Q: The target is an elongation factor EFG domain-containing protein from the Terrabacteria group.

Target sequence: MSFEIASIQALKQGLKDAQPVLLEPVVSLHVKVPDSYTGEVISDLNVKRGRILGMTPDDGITQIDAEVPLAEIQRYAQDLRSVSHGKGTYTLEFNHYDQVPPNLEVKIIEDAKRDKLEEAA

Starting binder sequence: HPYDPNKARLTVQFEDTPDGRRITIRIDYGKAPFEDRLMMFEYALGIVRNEVADAEGPWDVKPEFDKKKNTLIIILDIYKPDNQ

A model of the two together, with the target as the first chain:
Amino acid sequence: MSFEIASIQALKQGLKDAQPVLLEPVVSLHVKVPDSYTGEVISDLNVKRGRILGMTPDDGITQIDAEVPLAEIQRYAQDLRSVSHGKGTYTLEFNHYDQVPPNLEVKIIEDAKRDKLEEAA
Amino acid sequence: HPYDPNKARLTVQFEDTPDGRRITIRIDYGKAPFEDRLMMFEYALGIVRNEVADAEGPWDVKPEFDKKKNTLIIILDIYKPDNQ
């Protein structure tokens, strides 16, 4: 994690100072699970600020298509394995940046300030 | 969903094995811009880090790059602890 990450962080701080909003990456997520697990997968994605775009059943397997913030799916390999009993698979691609919700934005800014203080210490 | 060669695509698969479990992470880089490729690679490293941190037994990671397909494949094996 190098110069490019530090440059991105500096740009985010400059945008916060001028227009106090943060952006976060949103990905297209495609989950394939046996039909019986679709409810648990959808429930989990809703908790992760996911937007369900559709479901496509195909011979006992359902594909669930969603848009979800990348920050919410950092542990999704573990989460999907748990809810699908190891029977799921997923694919993701970058979609777009979106504005971070205001209450979560405060937490992200506070975490970034704490990390800077720890580095200075 | 149809493959878009201008986007990096990451796929995660699970497999139970007699000795534990396997996670296969595949990144098709295509012709994606650097930012997309880096984002997917960093996400893949995050998966490996989290699975290894939670592993109760030995593990092994084998990255392979297929230059013809412009594809990175990471195979992570998590083994059951010996004698529990």
């Amino acid at each position: 994690m190098s110069f490019e990450i530090a440059s991105i962080q500096a740009l985010k701080q400059g945008l916060k100072d001028a227009q106090p909003v943060l952006l976060e990456p949103v990905v297209s997520l495609h989950v394939k699970v046996p039909d019986s697990y679709t409810g648990e997968v959808i429930s989990d994605l809703n908790v992760k600020r996911g937007r369900i775009l559709g479901m496509t059943p195909d011979d006992g397997i359902t594909q669930i298509d969603a848009e979800v913030p990348l920050a919410e799916i950092q542990r999704y390999a573990q989460d999907l394995r748990s809810v699908s009993h190891g029977k799921g698979t997923y694919t993701l691609e970058f979609n777009h940046y979106d504005q971070v919700p205001p209450n979560l934005e405060v937490k992200i800014i506070e975490d970034a300030k704490r990390d800077k203080l720890e580095e200075a210490a | 969903h149809p493959y878009d060669p201008n986007k990096a695509r990451l796929t995660v698969q699970f497999e139970d094995t007699p000795d534990g479990r396997r996670i296969t992470i595949r990144i098709d880089y295509g012709k994606a811009p650097f930012e997309d490729r880096l984002m997917m690679f960093e996400y893949a490293l995050g998966i490996v880090r989290n699975e290894v941190a939670d592993a109760e037994g030995p593990w092994d990671v084998k990255p392979e790059f297929d230059k013809k397909k412009n594809t990175l494949i990471i195979i992570l094996d998590i083994y059951k602890p010996d004698n529990q």

All structures and binding outcomes here are computed predictions, not assay results.

What happens with the binder edits E42→R/I78→V?

A: Predicted affinity is about the same, so the starting design remains the current lead. Binder position 42 is in the helix and 78 in the fourth strand. Neither keeps a contact with the target before or after, which may explain why even a charge reversal is tolerated.

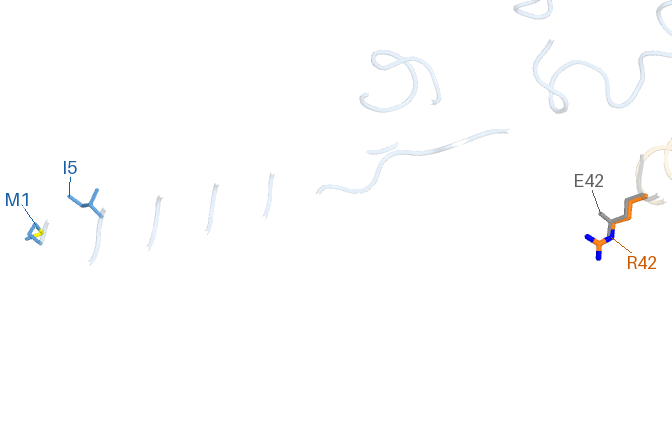
The binder edit E42→R is shown with the old side chain in gray, the new one in orange, and target residues M1 and I5 in blue. Here and below, any dashes link polar atoms that lie close in one sampled model; a bond that most other predictions lack is treated as absent in the text.

Q: What about Q13→M/D54→E?

A: This variant also leaves predicted affinity essentially level and is not kept. Position 13, in the binder's first strand, only grazes target T89 with either side chain. In the helix, the longer glutamate at 54 gives up the salt bridge to target R75, but still hydrogen-bonds to target Q78 and now rests against it, apparently an even trade.

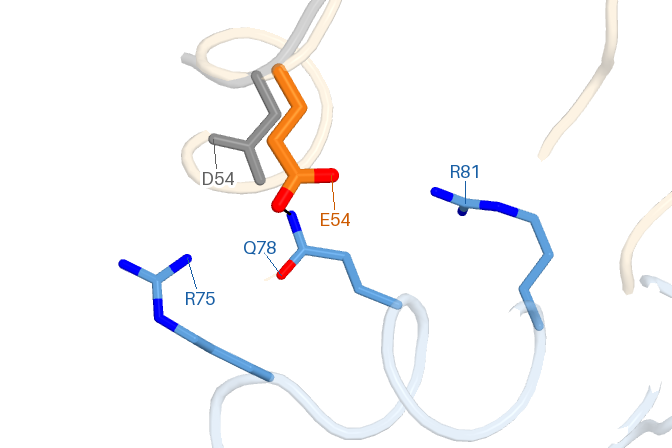
Binder D54→E is shown with target R75, Q78 and R81.

Q: How does A8→L/M40→F/E42→L fare?

A: Predicted affinity falls. Phenylalanine at helix position 40 reaches beyond target L92 to V27, E93 and F94, while the new leucines add no contact. Binder D16 gains a salt bridge to target K87, but binder H1 leaves target H30 and binder K7 loses its hydrogen bond to the backbone of target F94. These contacts do not clearly explain the fall.

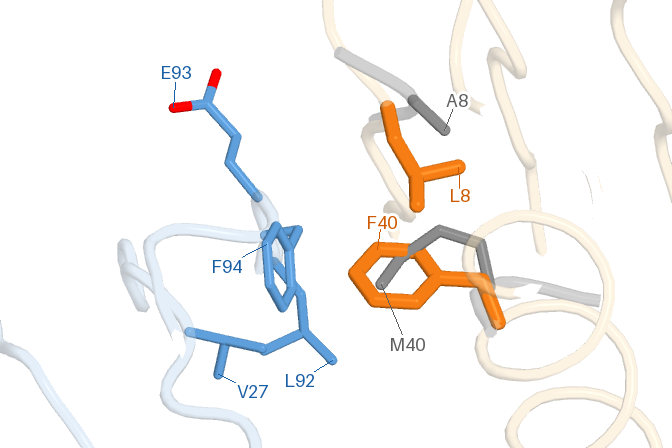
Binder M40→F and A8→L appear with target V27, L92, E93 and F94.

Q: And E42→L/Y43→K?

A: The pair is predicted to weaken binding greatly, and the variant cannot be placed reliably on the target. In the current lead, helix residue Y43 nestles among target L70, I73, Q74, Y90 and L92, hydrogen-bonding to Y90 and the I73 backbone. A charged lysine should suit this largely hydrophobic pocket poorly. That makes it the likelier cause, though the edits are not separated.

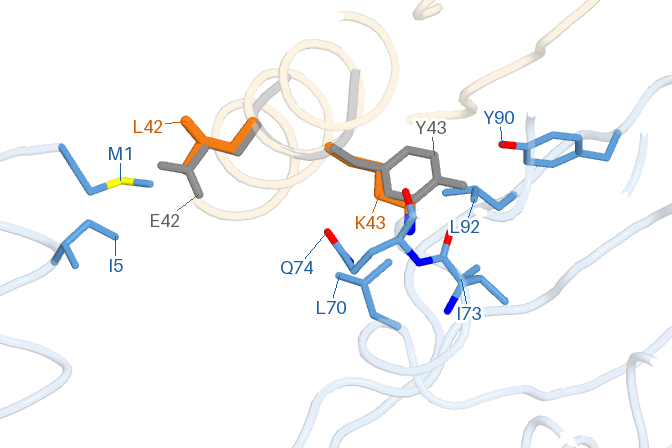
Binder Y43→K and E42→L are laid onto the earlier design's pose, with target residues including L70, I73, Q74, Y90 and L92.

Q: What does L10→F/E51→S do?

A: Predicted affinity falls sharply, and no dependable binding arrangement emerges. In the current lead, binder L10 pairs its strand backbone with target L92 and lies against that residue, while helix residue E51 forms a salt bridge with target R81. Serine removes the charge and phenylalanine adds bulk, but their shares of the loss are unknown.

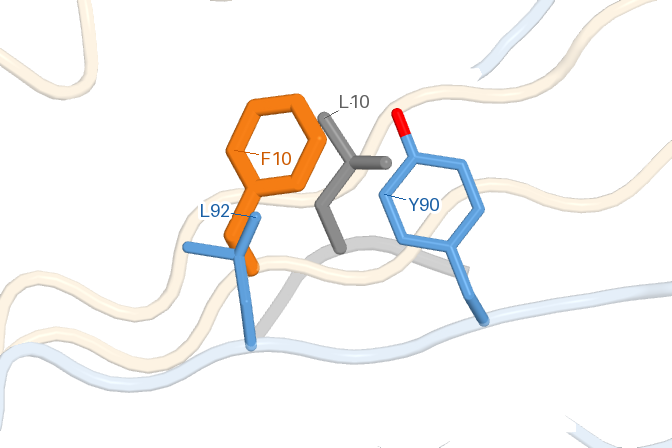
Binder L10→F is shown with target Y90 and L92.

Q: What comes of E42→S/N50→D?

A: This variant is predicted to weaken binding. Binder position 42 still makes no lasting contact. Further along the helix, N50 hydrogen-bonds to the backbone of target Q74 and leans on target R75; aspartate replaces these with a backbone hydrogen bond to target Q78. It lacks asparagine's side-chain donor, which may matter more than the salt bridge gained between binder R9 and target E93.

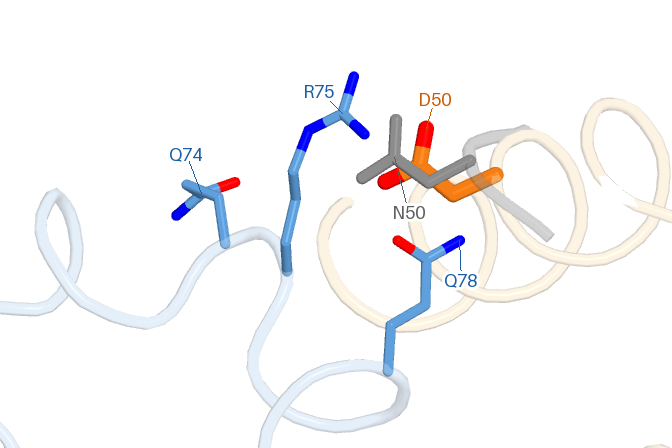
Binder N50→D appears with target Q74, R75 and Q78.

Q: How about N50→S/E51→H?

A: Predicted affinity falls a long way. Binder S50 hydrogen-bonds to target Q78 instead of engaging Q74 and R75. Binder H51 sits against target A77 and Q78, without glutamate's salt bridge to R81. Binder D16 picks up that arginine, while binder V12 loses a backbone hydrogen bond to target T89. The new contacts seem to be poor substitutes, though neither edit can be blamed alone.

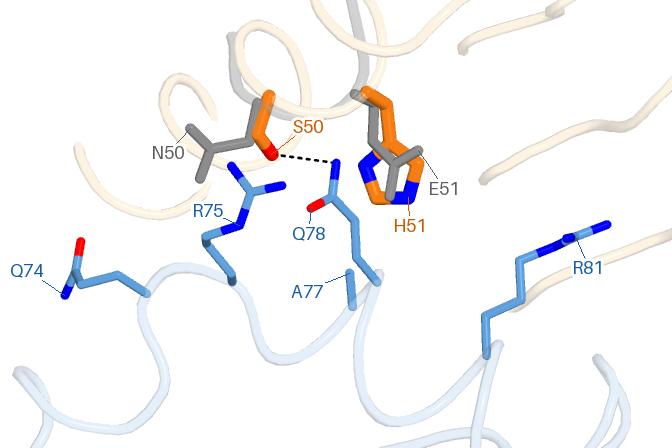
Binder E51→H and N50→S are shown with target Q74, R75, A77, Q78 and R81.

Q: What is the result of K7→N/T11→H?

A: Predicted affinity falls. The shorter asparagine at binder loop position 7 loses the hydrogen bond to the target F94 backbone, but that bond also disappears in variants with unchanged predicted affinity. Binder H11 keeps a hydrogen bond to target T91 and adds one to the Y90 backbone, while binder V12 loses its bond to target T89. The larger histidine may disturb the strand pairing.

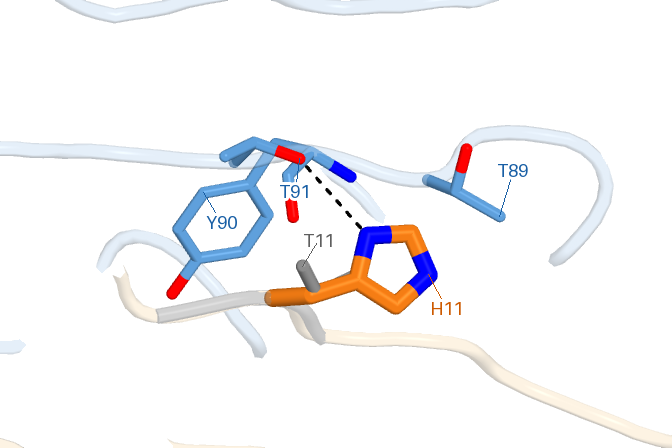
Binder T11→H appears with target T89, Y90 and T91.

Q: And V12→I/F34→L/E51→R?

A: Together they are predicted to weaken binding severely, leaving the binder's placement uncertain. In the current lead, V12 pairs with the backbone of target Y90 and fits against it, so isoleucine might crowd the strand. Arginine at binder 51 would turn an attraction to target R81 into repulsion. Binder F34, in the helix, has no stable target contact to lose. The cause remains unresolved.

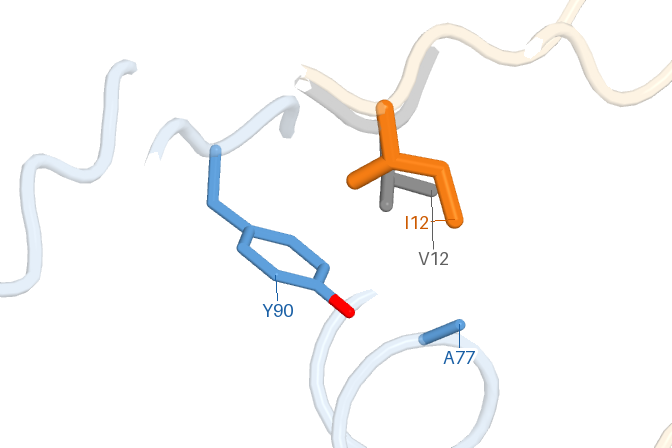
Binder V12→I is shown with target A77 and Y90.

Q: What happens with R21→Y/K80→D?

A: Predicted affinity rises, and this variant becomes the current lead. R21, in the binder's second strand, lies against target R81, bringing positive charges together. Tyrosine keeps the contact without the repulsion, and aromatic rings generally make good partners for arginine. That is a plausible explanation, although binder loop position 80, which holds no target contact, changes charge too and may contribute.

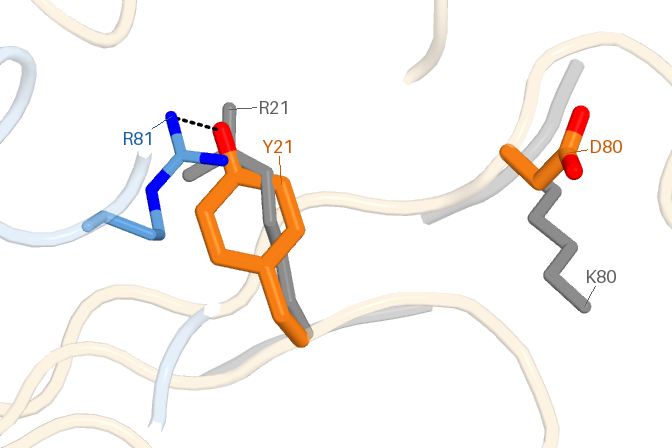
Binder R21→Y and K80→D are shown with target R81.

Q: How does A8→L/M40→L compare with that lead?

A: Predicted affinity falls steeply. The binder shifts on the target, with loop residue L8 pairing its backbone with target F94 and contacting F94 and H96. Meanwhile, leucine at binder 40 loses methionine's hold on target L92, E93 and F94, and binder N50 loses its bond to the target Q74 backbone. The loop's gains appear to come at the helix's expense.

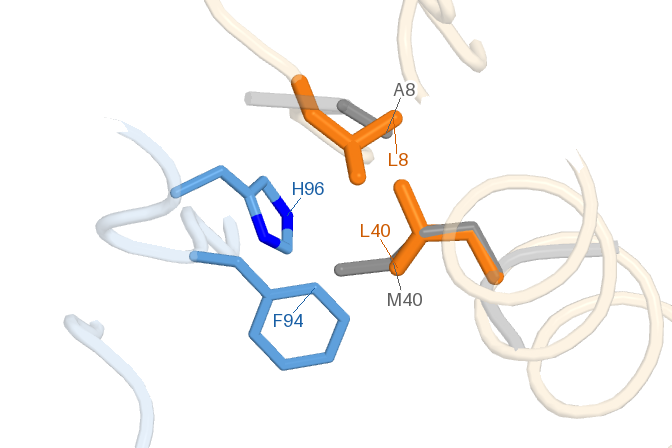
Binder A8→L and M40→L appear with target F94 and H96, with the old binder laid onto the new pose.

Q: What about L10→P/D36→E?

A: Predicted affinity hardly moves, so the current lead stays. Proline cannot donate a backbone hydrogen bond, but its carbonyl can accept one, and binder P10 still pairs with target L92 while adding a backbone bond with T91. Neighboring binder R9 loses contact with target T91 and E93. At helix position 36, either acidic side chain rests on target F94.

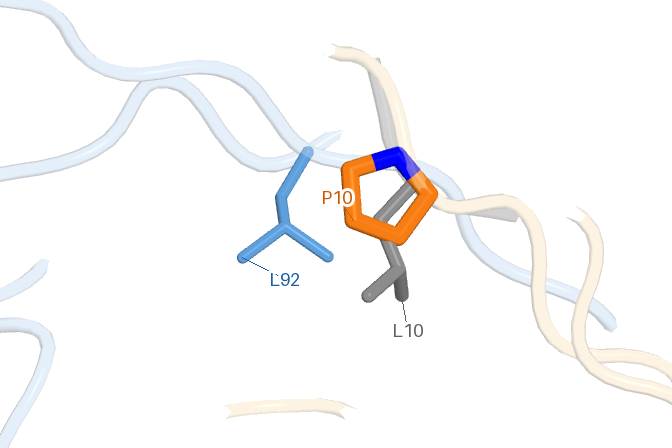
Binder L10→P is shown with target L92.

Q: What does R9→H/I47→V/I75→T do?

A: It is predicted to strengthen binding, and all three edits join the current lead. In the first strand, binder H9 retains arginine's contact with target E93 but not T91. In the helix, the smaller V47 only brushes target A77 and Y90, where isoleucine sits against A77. Binder position 75, in the fourth strand, stays out of contact. Binder K7 regains its bond to the target F94 backbone, but the contacts offer no clear reason for the gain.

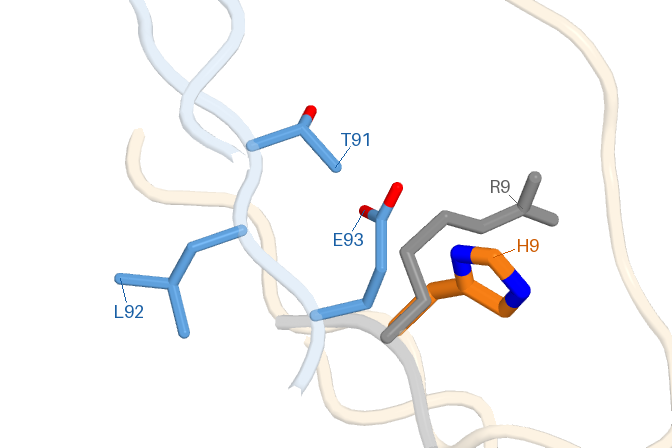
Binder R9→H appears with target T91, L92 and E93.

Q: And H1→Q/M40→L?

A: Predicted affinity falls. At the binder's N-terminus, glutamine gains a hydrogen bond to target H30 but loses histidine's contacts with target D65. Binder L40 scarcely reaches target L92, and binder K7 again loses its backbone partner. As in the earlier variant with M40→L, branched leucine seems to lack methionine's flexible reach, though neither variant isolates it.

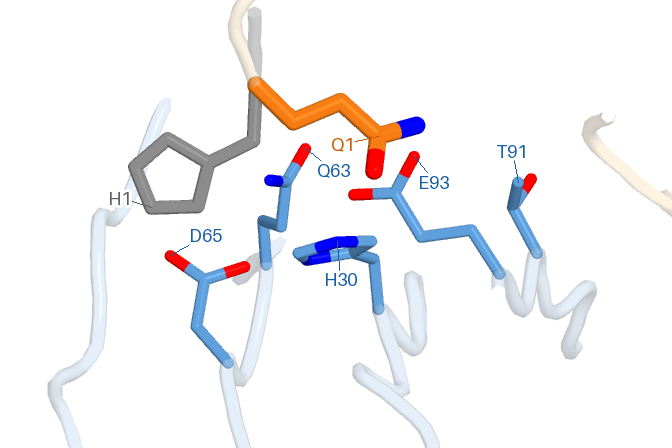
Binder H1→Q is shown with target residues including H30 and D65.

Q: How does F14→L/M40→I fare?

A: The pair is predicted to weaken binding. In the first strand, binder L14 keeps contact with target L80, R81 and G88 and adds backbone pairing with G88, but loses A77. Binder V12 loses its bond to target T89, and binder I40 only skims target L92 and F94. Poorer hydrophobic fit at either edited position could be responsible.

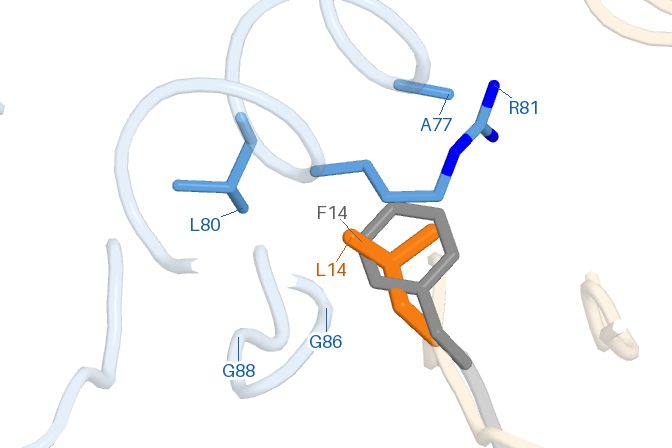
Binder F14→L appears with target A77, L80, R81, G86 and G88.

Q: What comes of I23→T/D36→Q?

A: Predicted affinity rises, making this variant the current lead. Threonine at 23, in the binder's second strand, drops a faint contact with target R81. Binder Q36 lies on target F94 as aspartate does, and a neutral amide may suit that aromatic surface better than a charge. The contacts themselves do not account for the rise, since binder H1 loses packing with target H30, and binder F14 with target L80 and G88.

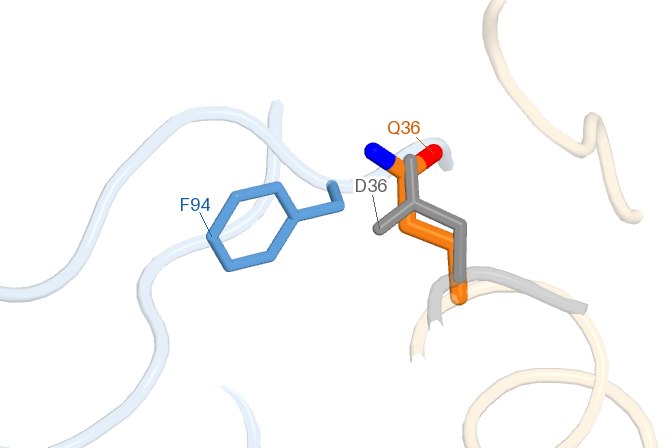
Binder D36→Q is shown with target F94.

Q: What happens with Y43→W/N50→R?

A: There is a large fall in predicted affinity. Binder W43 still meets target L70, Y90 and L92, but loses contact with I73 and Q74 along with tyrosine's hydrogen bonds. Binder R50 hydrogen-bonds to target Q74, yet brings a positive charge next to target R75. Both the missing hydroxyl and the repulsion are plausible costs.

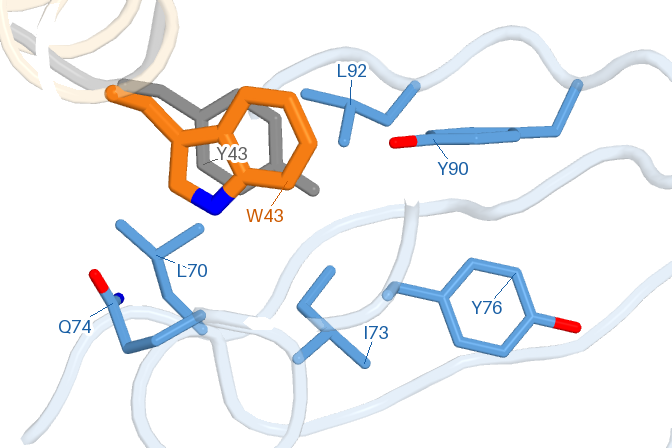
Binder Y43→W appears with target L70, I73, Q74, Y76, Y90 and L92.

Q: How about L10→F/F14→L/Y21→W?

A: Predicted affinity falls, and the current lead stands. Binder F10 preserves the contacts with target L92, so phenylalanine here need not dislodge the binder, and binder W21 still lies on target R81. Binder L14 trades target A77 for L80 and G88, while binder V12 loses its bond to target T89. Both losses recur from the earlier F14→L variant, suggesting that leucine alters how the strand sits.

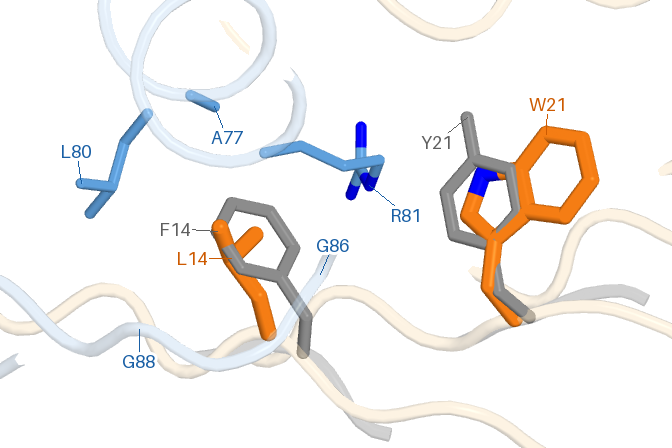
Binder F14→L and Y21→W are shown with target A77, L80, R81, G86 and G88.

Q: Which design is best overall?

A: It is the one carrying R9→H/R21→Y/I23→T/D36→Q/I47→V/I75→T/K80→D. Its predicted affinity is far above that of the start, and its interface is modelled with confidence.

Final binder sequence: HPYDPNKAHLTVQFEDTPDGYRTTIRIDYGKAPFEQRLMMFEYALGVVRNEVADAEGPWDVKPEFDKKKNTLIITLDIYDPDNQ

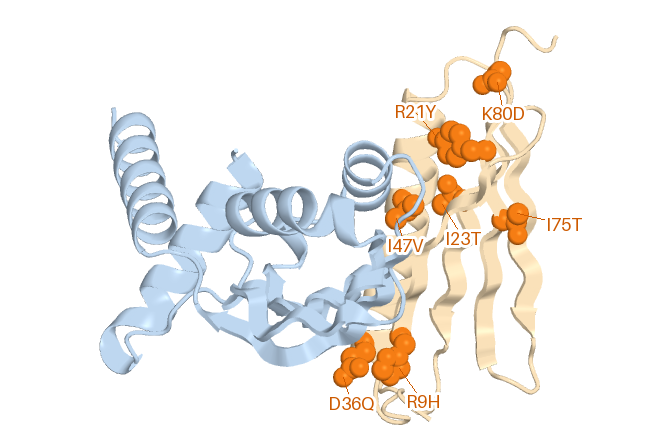
The whole final complex shows the target in pale blue and the binder in pale orange, with side chains that differ from the start as orange spheres.

Q: What does this target want from a binder?

A: The predictions favor a strand that pairs with target T89 to L92, beside a helix that covers the neighboring hydrophobic surface. Binder L10, T11 and V12 supply the pairing, with proline also tolerated at 10, and aromatic F14 rests on target A77 and R81. On the helix, binder Y43 offers both a ring and a hydroxyl to the pocket around target I73 and Y90. Flexible, hydrophobic binder M39 covers target P25, L70 and F94, while binder M40 reaches target L92.

Around this core, the predictions favor asparagine at binder 50 for the target Q74 backbone, an acidic residue at binder 54 near target R75 and Q78, tyrosine at binder 21 against target R81, and glutamine at binder 36 against target F94.

They disfavor replacing binder Y43, M40 or N50, shrinking binder F14, or placing positive charge beside target R75 or R81. Every variant replacing binder E51 also fares far worse, although in the final design it touches target Q78 and no longer forms a salt bridge with R81. Because every variant combines edits, these single-position preferences remain inferences.